# Substitutions in a nanobody against ribosomal protein bL21

The target was the bacterial large ribosomal subunit protein bL21.

Target sequence: MEVYAIVDVGGHQLKIAPNSVLRVPRMSNEVGDAVGLDRVLILSNGKSVEVGKPYIEGKRLQAEVVRHGKEKKIVIFKKKRRKNYRRKKGHRQPFTEIRILDFPS

Starting nanobody, numbered sequentially along its chain: QVQLVESGGGPVEAGGSLRLSCAASGRTSSINAMAWFRQAPGKEREFLSVLLWQFNVASIADSVKGRFTMSRDPAKITVYLQMNGLKPEDTAVYYCAAVNRPGGTVEFIPEGFDDWGQGTQVTVSS

Computed backbone of the complex, before any changes:
Amino acid sequence: MEVYAIVDVGGHQLKIAPNSVLRVPRMSNEVGDAVGLDRVLILSNGKSVEVGKPYIEGKRLQAEVVRHGKEKKIVIFKKKRRKNYRRKKGHRQPFTEIRILDFPS
Amino acid sequence: QVQLVESGGGPVEAGGSLRLSCAASGRTSSINAMAWFRQAPGKEREFLSVLLWQFNVASIADSVKGRFTMSRDPAKITVYLQMNGLKPEDTAVYYCAAVNRPGGTVEFIPEGFDDWGQGTQVTVSS
């Protein structure tokens, strides 16, 4: 049976496993720092699954910061009013990549 | 209580496919998980798959992985087991089960489930 978890990160539910690499909203932690994910919805060990209401109380998954970066440029379109609108602003979302460590037993 | 009714069983030739259905009724608002088990003659009930209702996440036992898949229709409060590449060894009574309590641990054994259907027979001929 599959070992996995479902976590809420930045308002998104993500399915993860040990050694998964995720992009999360930019964190202030340094590369190599340990960080935790505490919004755990589901945790499966292959013989059973724990389901939260909505989060599993007292459950924290460990991860390590791998790097920081910014997403590819996103062109933001506003409603085109029929004014002379000629500026576009590029926006790159800052992110942190984290690697999920072994799940707690 | 939740009532579970399986359907879609029957005879099938080896290599064939069947889709089982399990419709839930009654007090379904607290369904946490629904699962498929099977019991071959003279054997104990074997866990096959579970679907976590709130998240629509399914898991399949290694013994049938790649041949069986589980899915749902939330409008009908119904789960399905798609069974492909059927073998004579798949001959069994197939049972639907549910965990009807919010949250907590769901163990992949018969004792972990609160409500059961009466089963549907699948017979795979060679």
């Amino acid at each position: 049976m599959e070992v996995y978890a479902i976590v809420d990160v930045g308002g998104h539910q993500l399915k993860i496993a040990p050694n998964s690499v995720l992009r999360v909203p930019r964190m202030s932690n340094e590369v190599g720092d340990a960080v935790g994910l505490d919004r755990v919805l589901i945790l499966s060990n292959g013989k059973s699954v724990e389901v939260g209401k909505p989060y599993i109380e007292g459950k924290r998954l460990q991860a390590e910061v791998v790097r920081h970066g910014k997403e590819k440029k996103i062109v933001i379109f506003k409603k085109k009013r029929r004014k002379n609108y000629r500026r576009k602003k590029g926006h790159r979302q800052p992110f942190t990549e984290i690697r999920i460590l072994d799940f707690p037993s | 209580q939740v009532q579970l009714v399986e359907s879609g069983g029957g005879p099938v030739e080896a290599g064939g496919s069947l889709r089982l259905s399990c419709a839930a009724s009654g007090r379904t608002s607290s369904i946490n998980a629904m699962a498929w088990f099977r019991q071959a003659p003279g054997k104990e009930r074997e866990f096959l798959s579970v679907l976590l209702w709130q998240f629509n996440v399914a898991s399949i036992a290694d013994s049938v992985k790649g041949r069986f898949t589980m899915s749902r229709d939330p409008a009908k409060i119904t789960v399905y087991l798609q069974m492909n590449g059927l073998k004579p060894e798949d001959t069994a009574v197939y049972y639907c089960a549910a965990v009807n309590r919010p949250g907590g641990t769901v163990e992949f054994i018969p004792e972990g489930f609160d409500d059961w259907g009466q089963g549907t027979q699948v017979t795979v001929s060679s």

All structures and changes in binding came from computation, not experiment.

## Threonine 105 to glycine, phenylalanine 108 to isoleucine

We began in the nanobody's CDR3. Thr105 grazed the target's Ser48, Val49 and Glu50, while Phe108 lay against its Met1 and Gly46 through Val49, with a backbone hydrogen bond to Lys47.

The pair scored far below the starting design, and no reliable pose emerged. Isoleucine may cover that broad patch poorly, and glycine may loosen the loop.

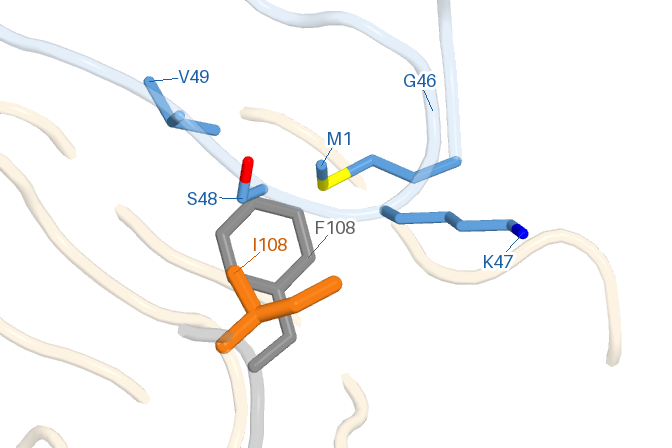
Phenylalanine 108 to isoleucine beside target Met1 and Gly46 through Val49, with the old side chain gray, the new one orange and target residues blue. These views use one predicted model apiece and draw its polar contacts as dashes; the discussion ignores those that don't recur across predictions.

## Leucine 52 to tyrosine, phenylalanine 55 to leucine

In CDR2, Leu52 rested on the target's Ile42, Val49 and Val51, and Phe55 on its Leu41 and Ile42.

Predicted binding was sharply reduced, leaving the pose uncertain. This greasy surface may be sensitive to shape as well as hydrophobicity.

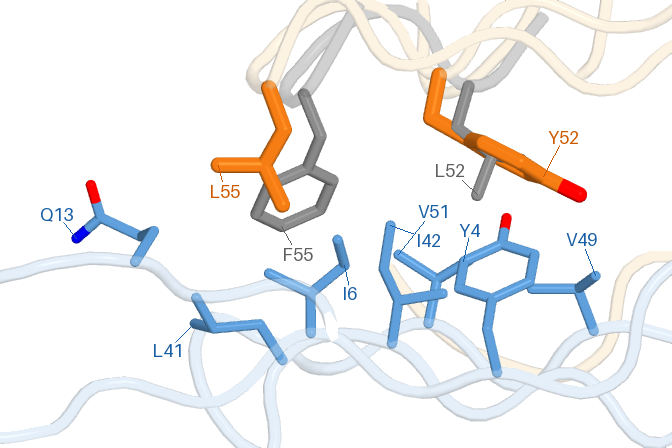
Leucine 52 to tyrosine and phenylalanine 55 to leucine, near target Leu41, Ile42, Val49 and Val51.

## Phenylalanine 55 to tryptophan, serine 59 to arginine

Phe55 covered target Leu41 and Ile42; Ser59, also in CDR2, brushed target Met1 and Tyr4.

This design ranked far lower and could not be placed dependably. Either larger side chain might have crowded the interface.

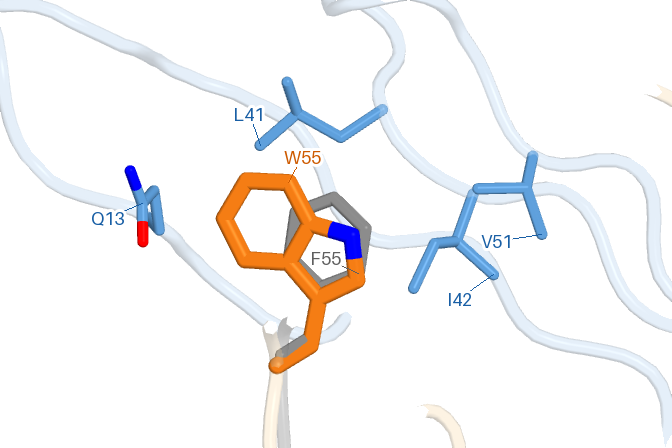
Phenylalanine 55 to tryptophan, near target Gln13, Leu41 and Ile42.

## Glycine 104 to arginine, phenylalanine 108 to alanine

Gly104 in CDR3 hydrogen-bonded to target Val51, backbone to backbone, and Phe108 covered the patch around target Met1.

The predicted effect was strongly negative, with no trustworthy pose. Alanine removed the ring, while arginine may have restricted a backbone that needed glycine's freedom.

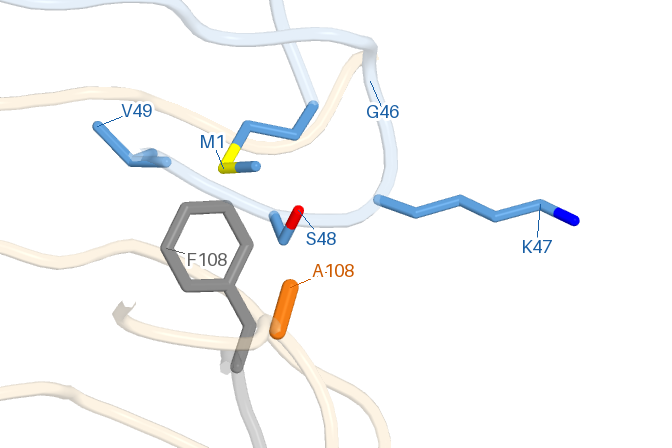
Phenylalanine 108 to alanine, beside target Met1 and Gly46 through Val49.

## Serine 59 to glycine, glycine 103 to arginine

Both contacts were light: Ser59 with target Met1 and Tyr4, and CDR3's Gly103 with target Val51, Gly52 and Lys53.

The variant scored far below the start. Gly59 only grazed Met1, and Arg103 pressed against target Lys53. Bringing two positive charges together may have contributed.

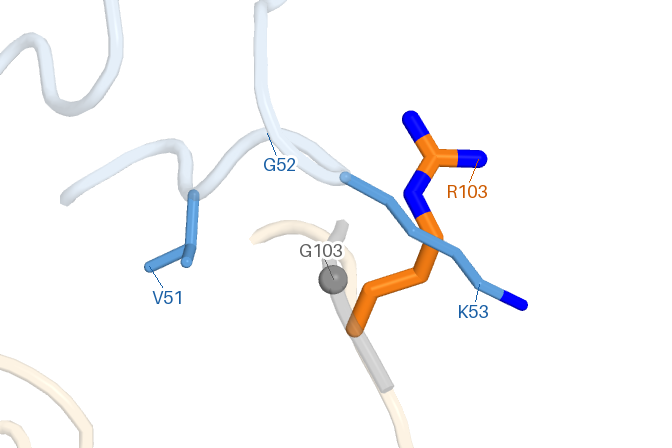
Glycine 103 to arginine, near target Val51, Gly52 and Lys53.

## Proline 102 to glutamate, threonine 105 to isoleucine

Within CDR3, Pro102 skimmed target Lys53, and Thr105 skimmed target Ser48 through Glu50.

Predicted binding improved, and this became the best design so far. Ile105 now packed against Glu50, plausibly along the hydrocarbon part of that side chain. Glu102 still only brushed Lys53, though its opposite charge may have helped. Neither substitution could be credited alone.

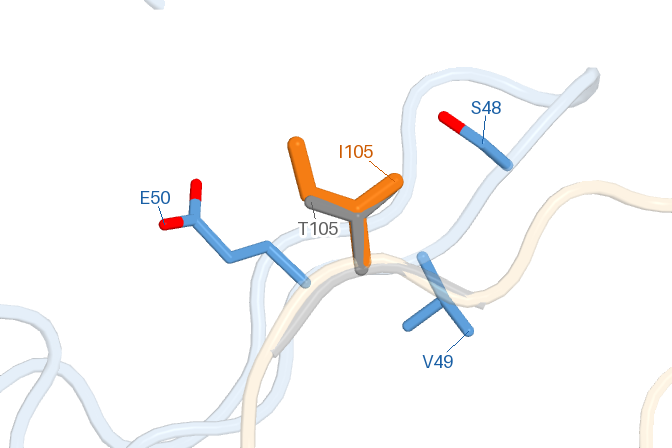
Threonine 105 to isoleucine, beside target Ser48, Val49 and Glu50.

## Serine 59 to glycine, phenylalanine 108 to asparagine

With Glu102 and Ile105 carried forward, this trial changed Ser59, in light contact with target Met1 and Tyr4, and Phe108, spread over target Met1 and Gly46 through Val49.

It ranked far below the best design so far, without a dependable pose. A small polar amide was probably a poor replacement for the ring, though Gly59 could share the blame.

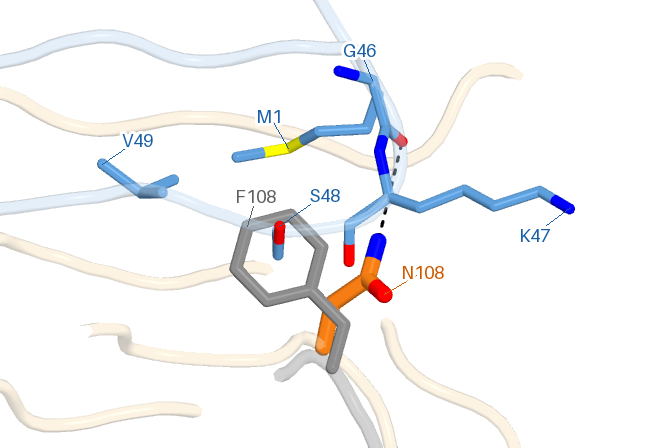
Phenylalanine 108 to asparagine, beside target Met1 and Gly46 through Val49.

## Phenylalanine 55 to glutamine, glycine 104 to tyrosine

Phe55 lay on target Leu41 and Ile42, while Gly104 paired with the backbone of target Val51.

Predicted binding was greatly reduced. Gln55 kept Ile42 but lost Leu41, perhaps weakening the hydrophobic packing. Tyr104 retained the hydrogen bond and reached target Lys53, so an added contact did not ensure a gain.

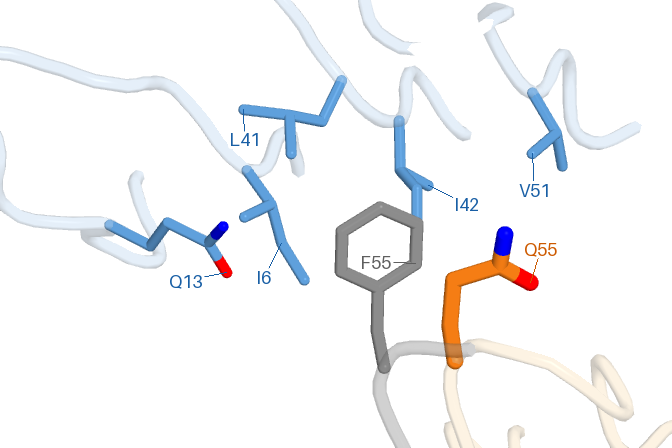
Phenylalanine 55 to glutamine, near target Leu41 and Ile42.

## Glycine 104 to glutamine, valine 106 to phenylalanine

These CDR3 residues made backbone hydrogen bonds to the target, Gly104 to Val51 and Val106 to Val49, which Val106 also leaned against.

The predicted effect was large and negative. Yet all those contacts survived, and Gln104 added target Lys53, although the nanobody's Leu52 lost Val51. The contacts did not readily explain the drop; loop strain was one possibility.

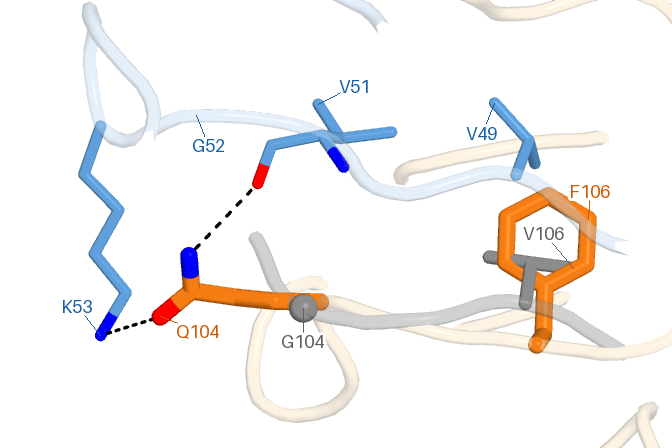
Glycine 104 to glutamine and valine 106 to phenylalanine, near target Val49, Val51 and Lys53.

## Glycine 104 to alanine, valine 106 to threonine

The same two residues, bonded to target Val51 and Val49, received subtler substitutions.

The design scored far below the best so far, with its pose unresolved. Even a methyl group may be unwelcome at 104, or threonine's hydroxyl may suit Val49 poorly.

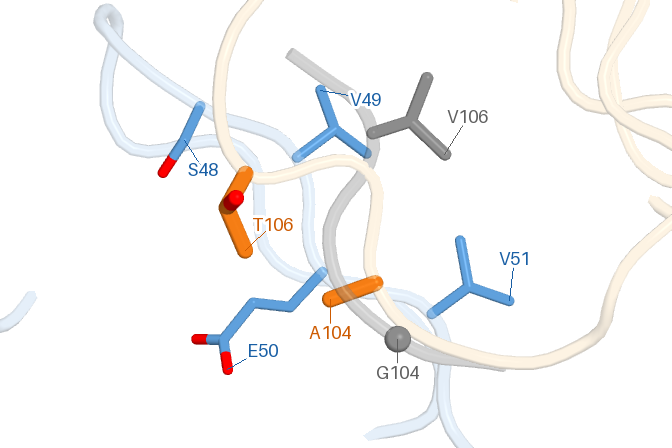
Glycine 104 to alanine and valine 106 to threonine, beside target Ser48 through Val51.

## Asparagine 32 to serine, phenylalanine 55 to tyrosine

Asn32 in CDR1 rested on target Val51, and Phe55 on target Leu41 and Ile42.

Predicted binding was essentially unchanged, and neither substitution was kept. Tyr55 preserved both contacts and added target Ile6 and Gln13. Ser32 made no lasting contact, and the nanobody's Leu52 lost Val51. A six-membered ring seemed to suit position 55, though gains and losses may have cancelled.

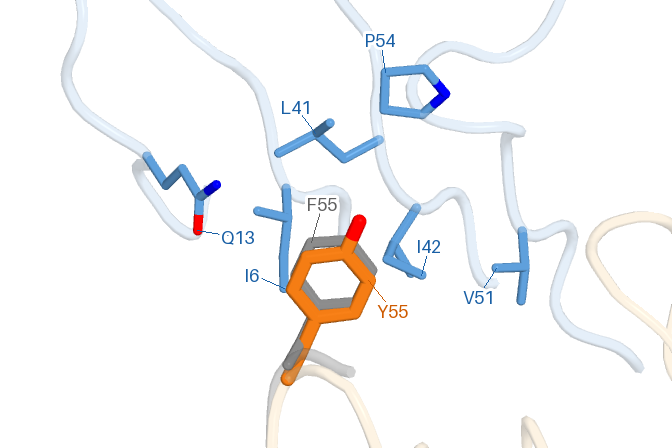
Phenylalanine 55 to tyrosine, near target Ile6, Gln13, Leu41 and Ile42.

## Leucine 52 to tryptophan, glycine 104 to threonine

Leu52 sat among target Ile42, Val49 and Val51, and Gly104 bonded to Val51's backbone.

The pair ranked far lower and gave no reliable pose. Tryptophan may have been too bulky for that space, or threonine too restrictive for the loop.

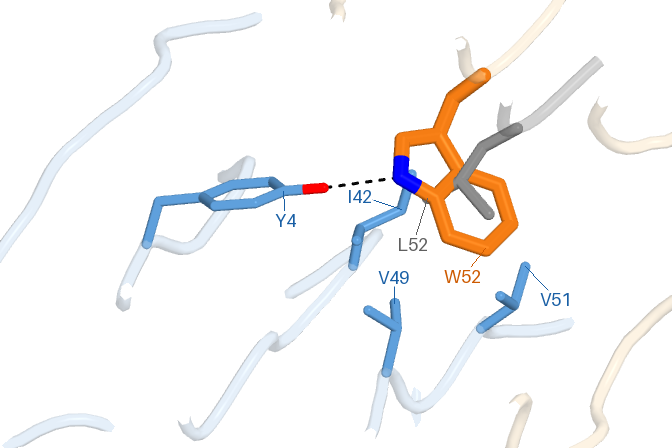
Leucine 52 to tryptophan, near target Tyr4, Ile42, Val49 and Val51.

## Leucine 52 to tryptophan, glycine 104 to valine

This trial revisited those two positions, both touching target Val51, with a nonpolar residue at 104.

Predicted binding was again heavily reduced and the pose uncertain. Removing threonine's hydroxyl brought no rescue, suggesting a problem of size or backbone shape at either position.

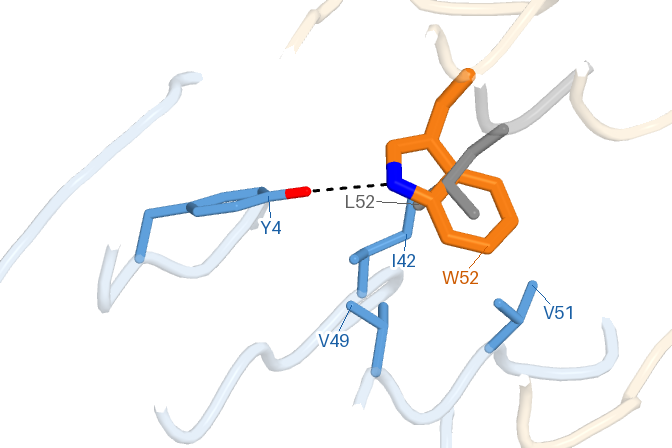
Leucine 52 to tryptophan, beside target Ile42, Val49 and Val51.

## Glycine 104 to isoleucine, phenylalanine 108 to glutamine

Gly104 held target Val51 at one end of the CDR3 pairing, and Phe108 held target Lys47 and its neighbors at the other.

The predicted effect was severely negative, and no convincing pose remained. Disturbing both ends may have undone the pairing.

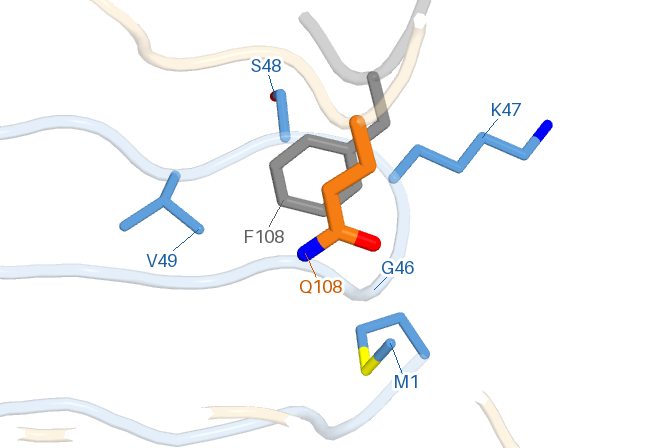
Phenylalanine 108 to glutamine, beside target Met1 and Gly46 through Val49.

## Alanine 33 to isoleucine, arginine 101 to valine

Neither Ala33 in CDR1 nor Arg101 in CDR3 touched the target consistently.

This design scored above the best so far and replaced it. Val101 packed against target Val51, while Ile33 brushed Val49 and Val51. In CDR2, Phe55 gained target Ile6, Val57 gained Lys15 and Ser59 settled against Met1, although Leu52 lost Val51. Together, the substitutions probably extended the hydrophobic cover and reseated CDR2.

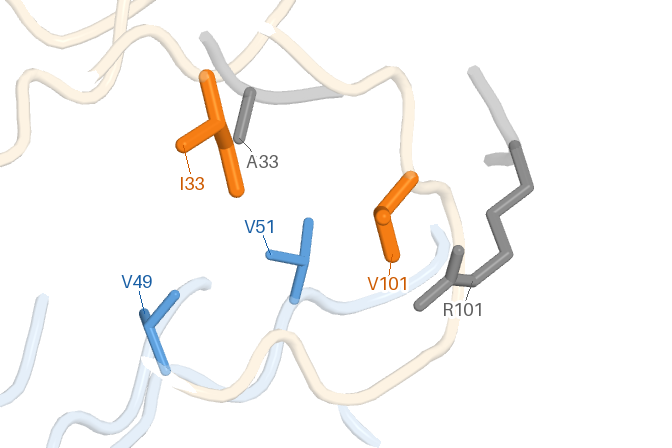
Alanine 33 to isoleucine and arginine 101 to valine, near target Val49 and Val51.

## Serine 29 to aspartate, proline 110 to glutamate

With Ile33 and Val101 also in place, this trial changed Ser29 in CDR1 and Pro110 in CDR3, neither in steady contact with the target.

The variant ranked about level and was not retained. Neither acidic side chain engaged the target, which probably explained the result.

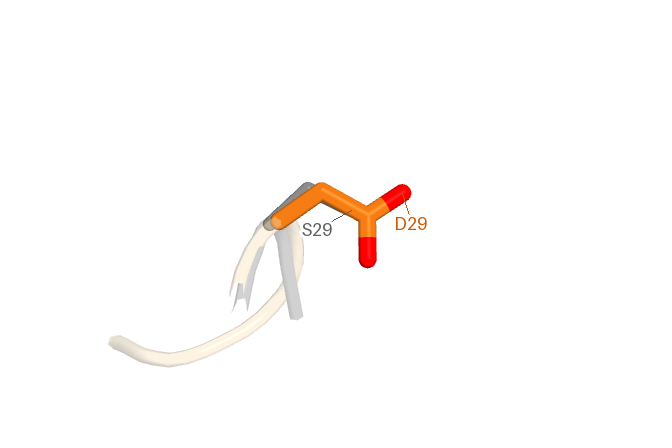
Serine 29 to aspartate, with no target residue close enough to draw.

## Serine 29 to aspartate, asparagine 100 to glutamine

Like Ser29, CDR3's Asn100 had no persistent target contact.

Predicted binding stayed about the same, so the best design so far stood. Both new residues remained uninvolved, suggesting that these positions mattered little to the interface.

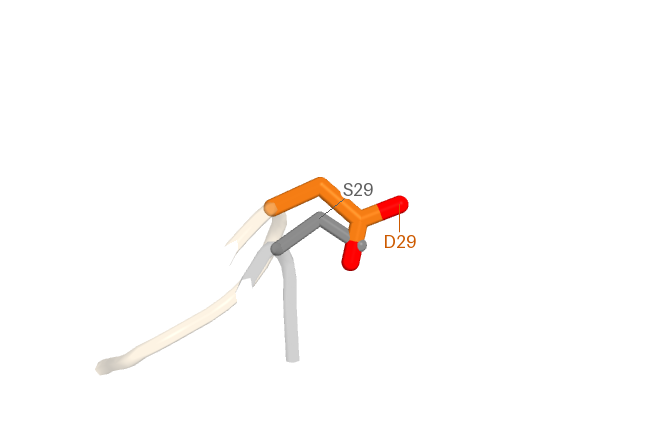
Serine 29 to aspartate, again with no target residue near enough to show.

## The resulting design

The overall best carried four substitutions: alanine 33 to isoleucine, arginine 101 to valine, proline 102 to glutamate and threonine 105 to isoleucine. It ranked far above the start, with a confidently predicted interface.

Final sequence: QVQLVESGGGPVEAGGSLRLSCAASGRTSSINIMAWFRQAPGKEREFLSVLLWQFNVASIADSVKGRFTMSRDPAKITVYLQMNGLKPEDTAVYYCAAVNVEGGIVEFIPEGFDDWGQGTQVTVSS

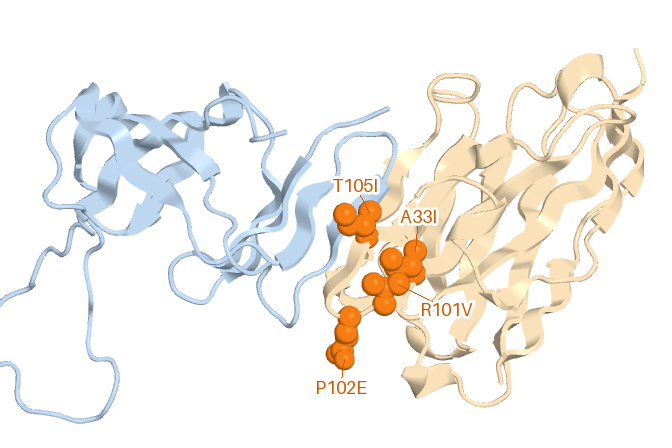
The final complex, with the target pale blue, the nanobody pale orange and substituted side chains as orange spheres.

So what did this target want? The predictions favored a CDR3 running alongside it, with backbone hydrogen bonds from Gly103 and Gly104 to target Val51, Val106 to target Val49, and Phe108 to target Lys47. They favored small glycines, a compact nonpolar residue at 106 and an aromatic ring at 108.

In CDR2, they favored leucine at 52 and phenylalanine, or perhaps tyrosine, at 55, over the hydrophobic surface around target Ile42. Val57 covered target Tyr4 and Lys15, while Ser59 and the framework's Phe47 and Asp62 held target Met1. The predicted gains came with branched nonpolar side chains at 33, 101 and 105, along target Val49 through Val51, together with glutamate at 102.

The predictions argued against replacing Gly104, Val106 or Phe108, enlarging Leu52, or placing arginine beside target Lys53. Because substitutions always came in pairs, each warning remained an inference, strongest for Gly104 and Phe108.